Q: What is the target, and where does the binder sit?

A: It is an organic solvent tolerance-like N-terminal domain-containing protein from Rhodococcus, possibly just one domain of it. A helical minibinder lies across a surface of strands and loops that mixes hydrophobic and charged side chains. The structures come from models, and every effect on binding is computed from them, not measured.

Q: The target sequence is MGHILRESPWPTCTERSALVGKNTVSRSTRRHPRVDVSRVQAHPRISRNADSIRERLRNGARTVVVDTAGQLIELDNHTFATAGDEWTLRFTAGSQARIHLDSPLPATAHIVATDAATVEVTGHVHLWAYTHATVTAFDQCRVVAHNHAFIRACDRSSVWADDNVVVHAYDEATVQAKDHAILALSDEAHAVVETAVVVRGPARKNVTMRDT

The starting binder is MKMTEKEKEILEFLRELSQPAQRFYLRLLRALDYSDFGDDEKIQEALEIVEKYDDRVFRIYRKYRKRLR

Structure prediction before any mutation:
């Protein structure tokens, strides 16, 4: 029995397309006319730290956009404790984050890494990765990856990958991959793959081919 | 058990060290898909060296990162 997660609360290909193309155009409209930045919040809707994320979610934001400006931030269940059930947290630019959840979030809550964000997840995090995001997953975290994301999967984490994603799997991690994904399997990792997927690494024999 | 400040610095250094190697590896791996140089023995050897370096650094990071949960 494969360990590929069935589509349930996970974003679709339509969301992937919207994230890749539309985000750039939307950001261009944020040019600042010559306004005195010292008196005005010149960067609306951009959170840089966990406190800002928590506050915006507490106030009912449906989308929180994060740019940590290269600083590593850490999130946990407390960050989300006063949030509603339905929202999207999007890490953008070169954001850096560690997220640990002792318990999963509601199925309608989504954590997304895009652009060149680097995110490490532990516990029971579900994460969607796009563009050139890099994700390292531990414990029983789950990652859906698209575009040119790079995923390192450890422990008993699971990854679903398509497009041109690269996955390095360790420990007892499981991977489902299609399109032109490239997998490097180590330790006791296992993958279910379609024909065009390239599998490398010392555990590359731990592969099940899926007929499609 | 709480991590010392020196241990936090070492763990962060290992994370920072792995990022440039990872970026170089991915750029090389993907460039081979777009190039007639994909079957060149020296280029394949270089890819293997960078891949092994990235893997070794990451395994050290993983070992200590798990201990600091």

How do I tell their residues apart?

A: Here, positions up to 69 are the binder's, and all higher numbers are the target's.

Q: The first mutant is p.Tyr25Leu + p.Leu47Arg + p.Arg69Asn. Tyr25 hydrogen-bonds to His168, Leu47 grazes Arg200, and Arg69 pairs with Asp139. What happens?

A: It is predicted to bind far more weakly, with no reliable pose. Removing polar contacts and placing a positive charge near Arg200 could both contribute.

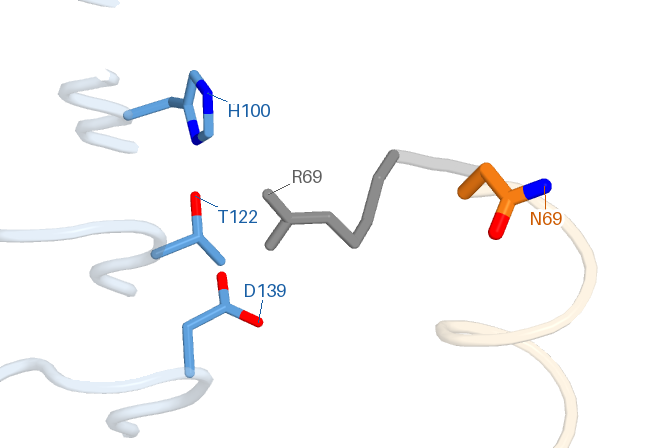
p.Arg69Asn near target His100, Thr122 and Asp139, with old side chains gray, new ones orange and target residues blue. Dashes in these pictures mark polar contacts in a single prediction; a bond that most other predictions lack is treated as absent in the text.

Q: And p.Asp33Val + p.Tyr34His? Asp33 brushes Ile182, while Tyr34 has no stable partner.

A: The modelled interface deteriorates. Neither new residue settles against the target, and Arg15 and Gln22 lose contacts farther along the first helix.

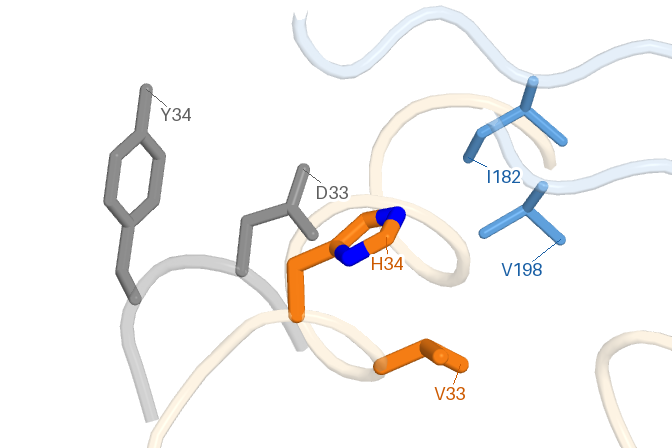
p.Asp33Val + p.Tyr34His near Ile182 and Val198, with the old binder overlaid on the new pose.

Q: What about p.Ser18Ala + p.Asp33Val + p.Tyr34His, where Ser18 lightly touches Arg152?

A: This is predicted to strengthen binding and becomes the current lead. Val33 now packs against hydrophobic Ile182 and Val198. Only Ala18 distinguishes it from the previous mutant. It has no steady contact itself, so it may help by favoring the helix or changing its seating.

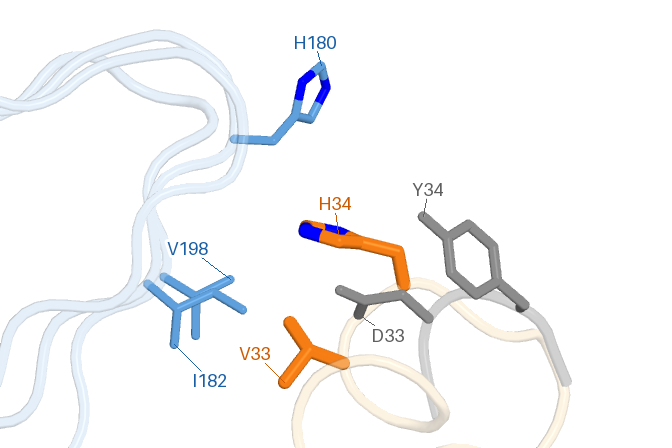
p.Asp33Val + p.Tyr34His near His180, Ile182 and Val198, with the old binder overlaid on the new pose.

Q: In p.Gln19Leu + p.Arg59Val, Gln19 skims Gln96, and Arg59 rests on Tyr170 and pairs with Asp187. The result?

A: Predicted binding weakens sharply, and no dependable pose emerges. Valine cannot form that salt bridge and suits helices poorly, though Leu19 may share responsibility.

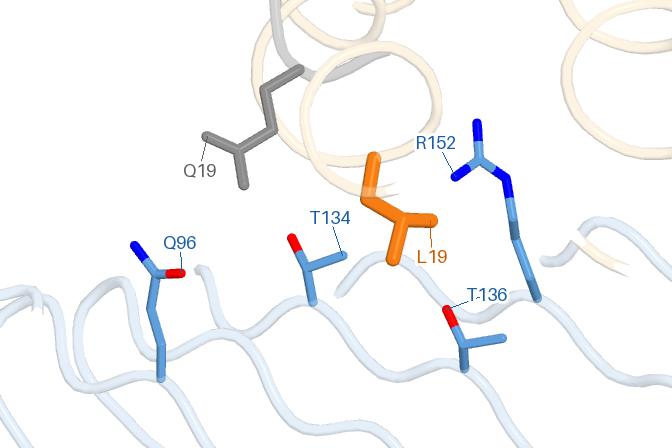
p.Gln19Leu near Gln96, Thr134, Thr136 and Arg152, overlaid on the earlier pose.

Q: Consider p.Leu26Met + p.Leu29Ala + p.Glu51Pro. Leu26 contacts Phe150 and Val166, Leu29 contacts Val166 and Ile182, and Glu51 pairs with Arg200.

A: The modelled interface deteriorates badly. Met26 only grazes Val166, while Ala29 and Pro51 lose their partners. Hydrophobic packing and a salt bridge go together, and proline may distort the second helix.

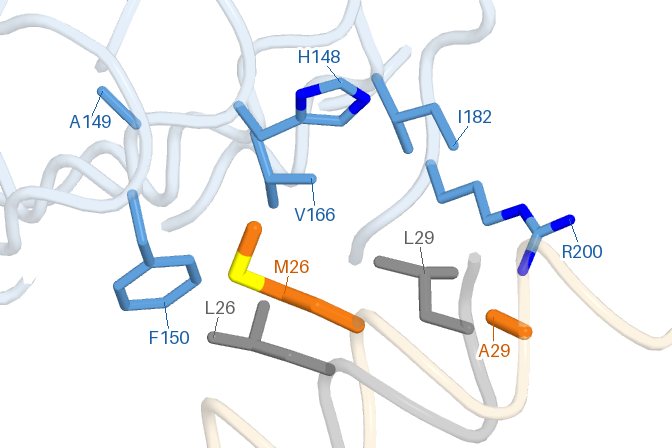
p.Leu26Met + p.Leu29Ala near Phe150, Val166 and Ile182.

Q: How does p.Pro20Ser + p.Gln22Gly + p.Ala46Leu fare? Only Gln22 has steady contacts, packing against Phe150 and hydrogen-bonding to Arg152.

A: It is predicted to bind more tightly and takes over as the current lead. The new residues hardly touch the target, but Ala18's backbone now hydrogen-bonds to Arg152, Gln19 meets Thr118, and Arg23 bonds to Thr134. Removing proline and a side chain may let the helix reseat, although some other contacts disappear.

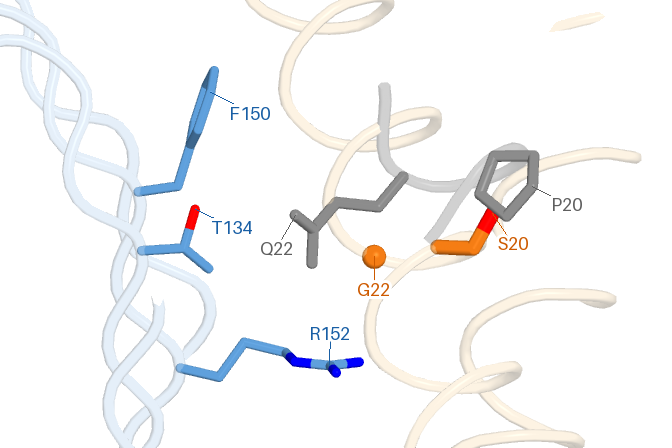
p.Pro20Ser + p.Gln22Gly near Thr134, Phe150 and Arg152.

Q: Take p.Gln19His + p.Asp54Ser + p.Tyr61Phe. Gln19 lies against Thr118, Asp54 pairs with Arg152, and Tyr61 hydrogen-bonds to Glu120.

A: This is predicted to diminish binding. His19 bonds to Glu120 and Arg152, but apparently cannot offset losing Asp54's charge and Tyr61's hydroxyl.

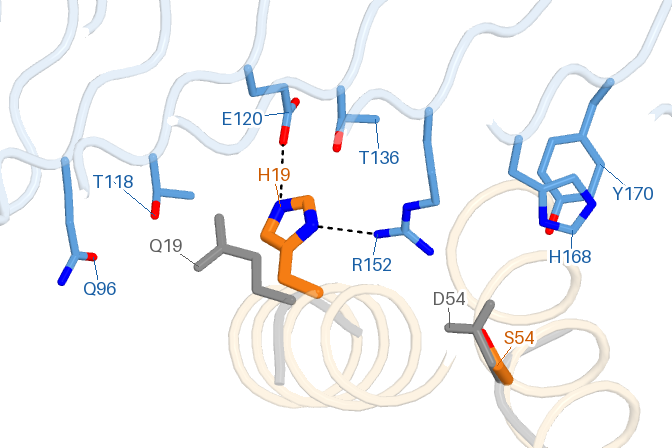
p.Gln19His + p.Asp54Ser near Thr118, Glu120 and Arg152.

Q: What of p.Glu12Val + p.Arg15Gln? Glu12 brushes Leu72, while Arg15 packs there, bonds to Gln96 and sits near the like-charged Arg98.

A: Predicted binding is essentially unchanged, so the current lead stays. Val12 has no steady contact and Gln15 bonds to Glu120. That bond and reduced repulsion may balance the losses.

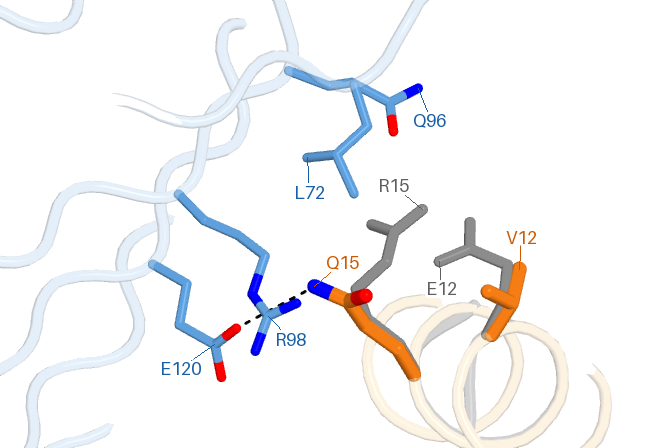
p.Glu12Val + p.Arg15Gln near Leu72, Gln96, Arg98 and Glu120.

Q: And p.Gln19Asp + p.Leu47His + p.Arg62Lys? Gln19 contacts Thr118, Leu47 grazes Arg200, and Arg62 lies against Phe138 and Cys154 while pairing with Asp171.

A: The modelled interface holds about level, and the mutant is not kept. Asp19 and His47 make only glancing contacts. Lys62, also long and positive, preserves arginine's packing and salt bridge.

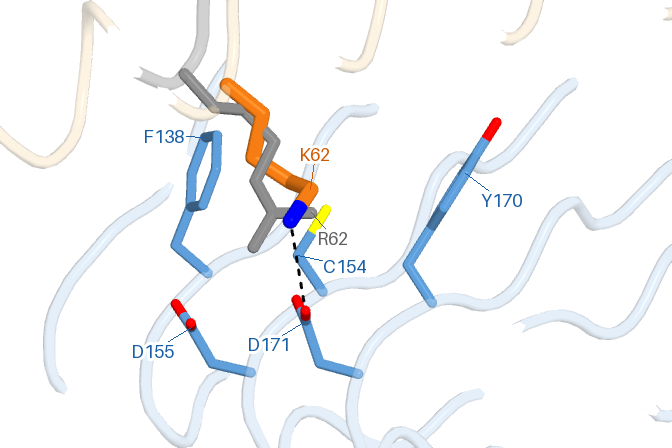
p.Arg62Lys near Phe138, Cys154 and Asp171.

Q: In p.His34Thr + p.Glu51Gln + p.Arg65Ser, His34 skims Asn164 and Ile182, Glu51 pairs with Arg200, and Arg65 pairs with Glu120 and rests on Phe138. What follows?

A: It is predicted to weaken binding greatly. None of the replacements holds a steady contact, and losing salt bridges at separate places on the second helix is a likely cause.

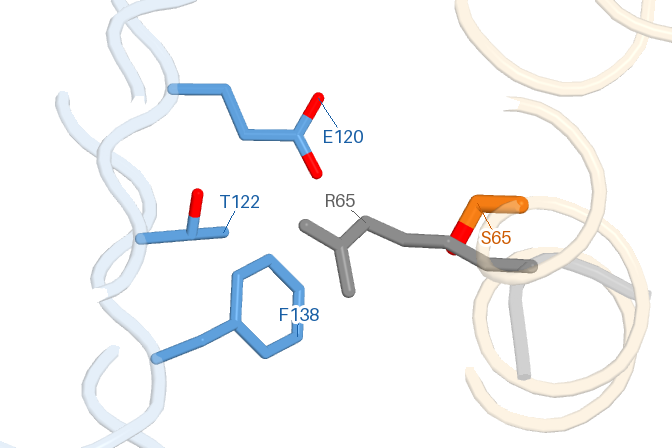
p.Arg65Ser near Glu120, Thr122 and Phe138.

Q: How about p.Gln19His + p.Tyr25Trp, where Gln19 packs against Thr118 and Tyr25 against His168?

A: Little changes in predicted binding, and the current lead stands. His19 retains Thr118, while Trp25 spreads over Phe150, Val166, His168 and Ala184. Contacts lost by Arg23, Leu29 and Arg30 may offset that.

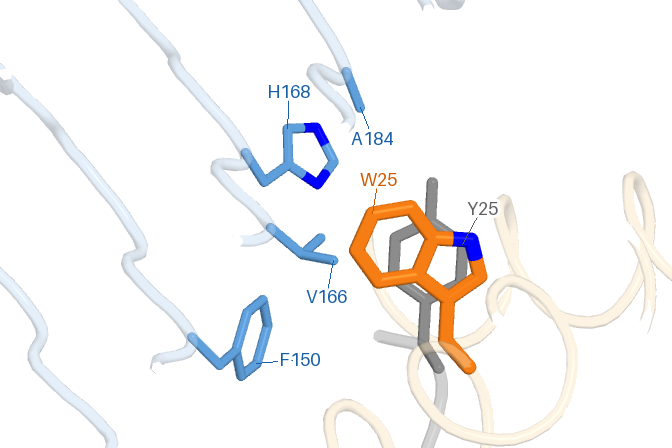
p.Tyr25Trp near Phe150, Val166, His168 and Ala184.

Q: And p.Tyr25Trp + p.Leu32Val? Tyr25 rests on His168, and Leu32 has no steady target contact.

A: The modelled interface improves, making this the current lead. The broad tryptophan ring covers the same largely hydrophobic patch. Gln19 bonds to Gln96, Leu29 regains Val166, and Leu47 packs against Arg200. Val32 has no stable partner. Since the previous mutant also had Trp25, keeping Gln19 or an indirect effect of Val32 may matter.

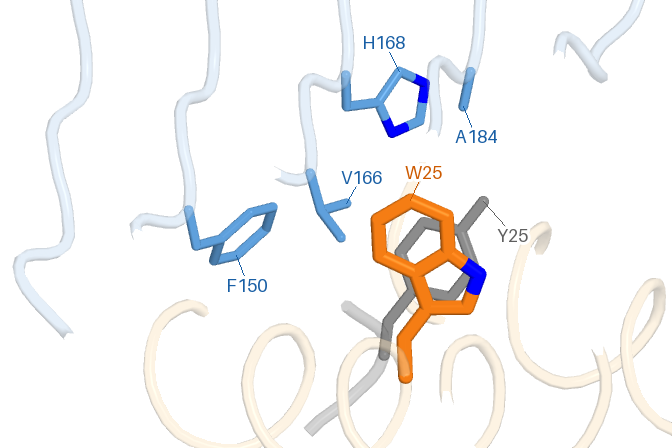
p.Tyr25Trp beside Phe150, Val166, His168 and Ala184.

Q: What does p.His34Tyr + p.Gln44Glu + p.Arg67Lys do? His34 brushes Asn164 and Ile182, Gln44 hydrogen-bonds to Arg200, and Arg67 lacks a partner.

A: It is predicted to bind about as well, and is not carried forward. Tyr34 bonds to Asn164 and the His180 backbone and packs against Ile182, but Glu44 only skims Arg200. The effects may cancel.

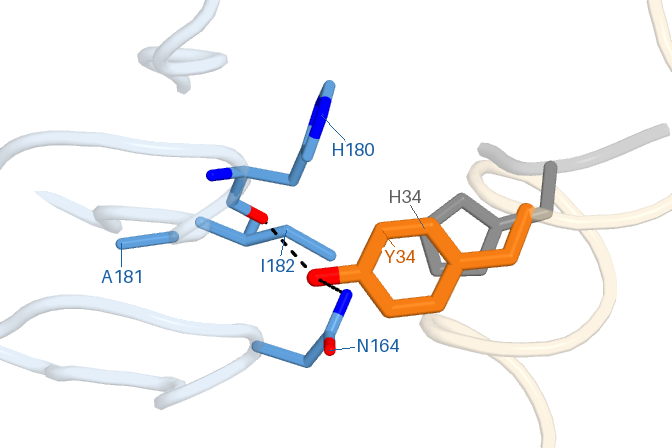
p.His34Tyr near Asn164, His180 and Ile182.

Q: Consider p.Trp25Arg + p.Asp54Ser + p.Arg62Lys. Trp25 covers the patch around Val166, Asp54 pairs with Arg152, and Arg62 with Asp171.

A: This is predicted to diminish binding severely. Arg25 retains only His168, and Ser54 offers Arg152 a hydrogen bond without a charge. Lys62 again preserves its contacts, so the other mutations are likelier causes.

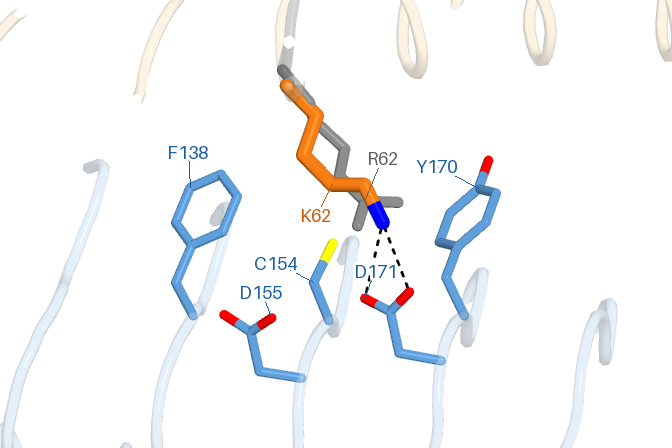
p.Arg62Lys beside Phe138, Cys154 and Asp171.

Q: And p.Glu48Arg + p.Asp54Ala + p.Asp55Lys? Glu48 grazes Arg200, Asp54 pairs with Arg152, and Asp55 brushes His168, Tyr170 and Ser186.

A: Much weaker binding is predicted, without a trustworthy pose. Turning this acidic stretch positive probably repels the target's arginines.

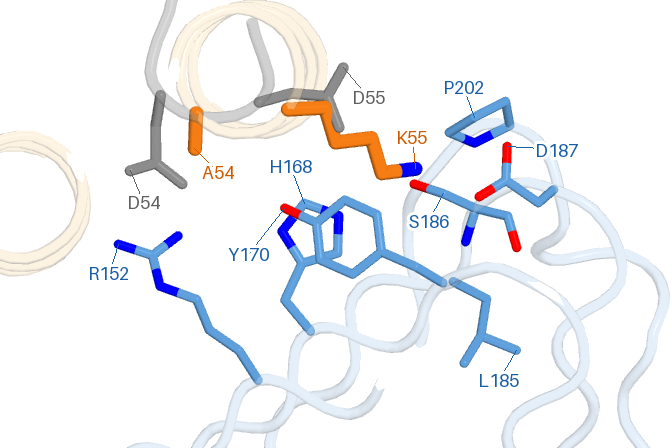
p.Asp54Ala + p.Asp55Lys near Arg152, His168 and Tyr170, overlaid on the earlier pose.

Q: What about p.Arg15Lys + p.Leu29Phe + p.Asp54Asn? Arg15 contacts Leu72 and Gln96, Leu29 lies against Val166, Ile182 and Arg200, and Asp54 pairs with Arg152.

A: The modelled interface deteriorates markedly. Lys15 loses those contacts but remains near Arg98, Phe29 loses Val166, and Asn54 hydrogen-bonds to Arg152 and His168 without a salt bridge. Any of these could contribute.

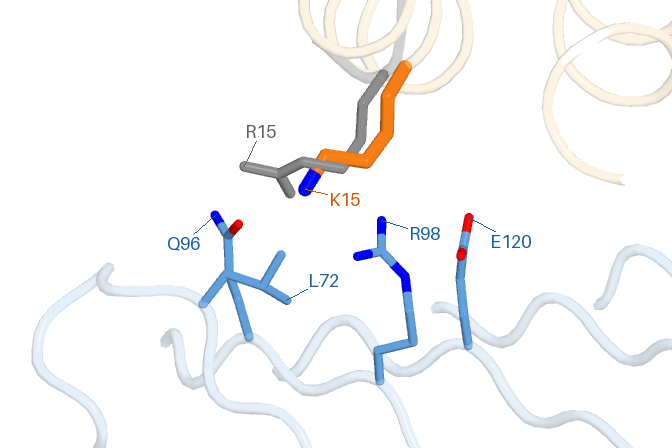
p.Arg15Lys near Leu72, Gln96 and Arg98.

Q: In p.Leu11Ile + p.Gly22Leu + p.Glu48Ser, the old residues make only light contacts: Leu11 with Arg98, Gly22 with Phe150 and Arg152, and Glu48 with Arg200. The outcome?

A: It is predicted to bind more weakly. Ile11 and Ser48 lose touch. Leu22 packs against Phe150 and Arg152, but Ala18's backbone bond disappears, and Trp25 and Arg30 leave Val166. Bulk here may prop the helix away.

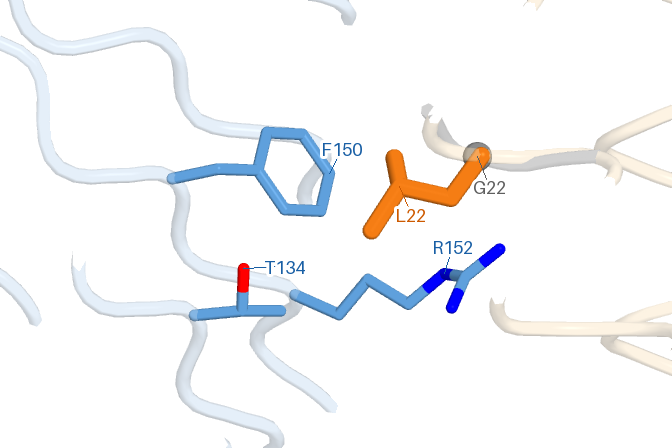
p.Gly22Leu near Thr134, Phe150 and Arg152.

Q: Which design is best overall?

A: The current lead, which is predicted to bind far more tightly than the start and has a confidently modelled interface. It carries p.Ser18Ala + p.Pro20Ser + p.Gln22Gly + p.Tyr25Trp + p.Leu32Val + p.Asp33Val + p.Tyr34His + p.Ala46Leu.

Its sequence is MKMTEKEKEILEFLRELAQSAGRFWLRLLRAVVHSDFGDDEKIQELLEIVEKYDDRVFRIYRKYRKRLR

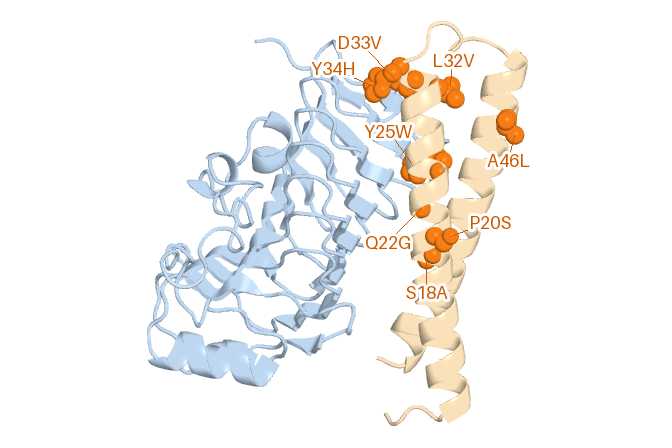
The final complex, with the target pale blue, the binder pale orange and changed side chains as orange spheres.

Q: What does this target want from a binder?

A: On the first helix, the predictions favor hydrophobic Trp25, Leu26, Leu29 and Val33 over the target's Phe150, Val166 and Ile182, with small residues at 18 and 22 near Arg152.

On the second, they favor complementary charges: Glu51 for Arg200, Asp54 for Arg152, Arg59 for Asp187, arginine or lysine at 62 for Asp171, and Arg65 for Glu120. Just beyond it, Arg69 meets Asp139. Tyr61 hydrogen-bonds to Arg98 and Glu120, and Phe58 packs against Tyr170 and its neighbors, though it is never varied.

They disfavor neutralizing Glu51 or Asp54, adding positive charge facing the target's arginines, stripping the hydrophobic packing, and bulk at 22. Because the mutations come in groups, these single-position preferences remain inferences.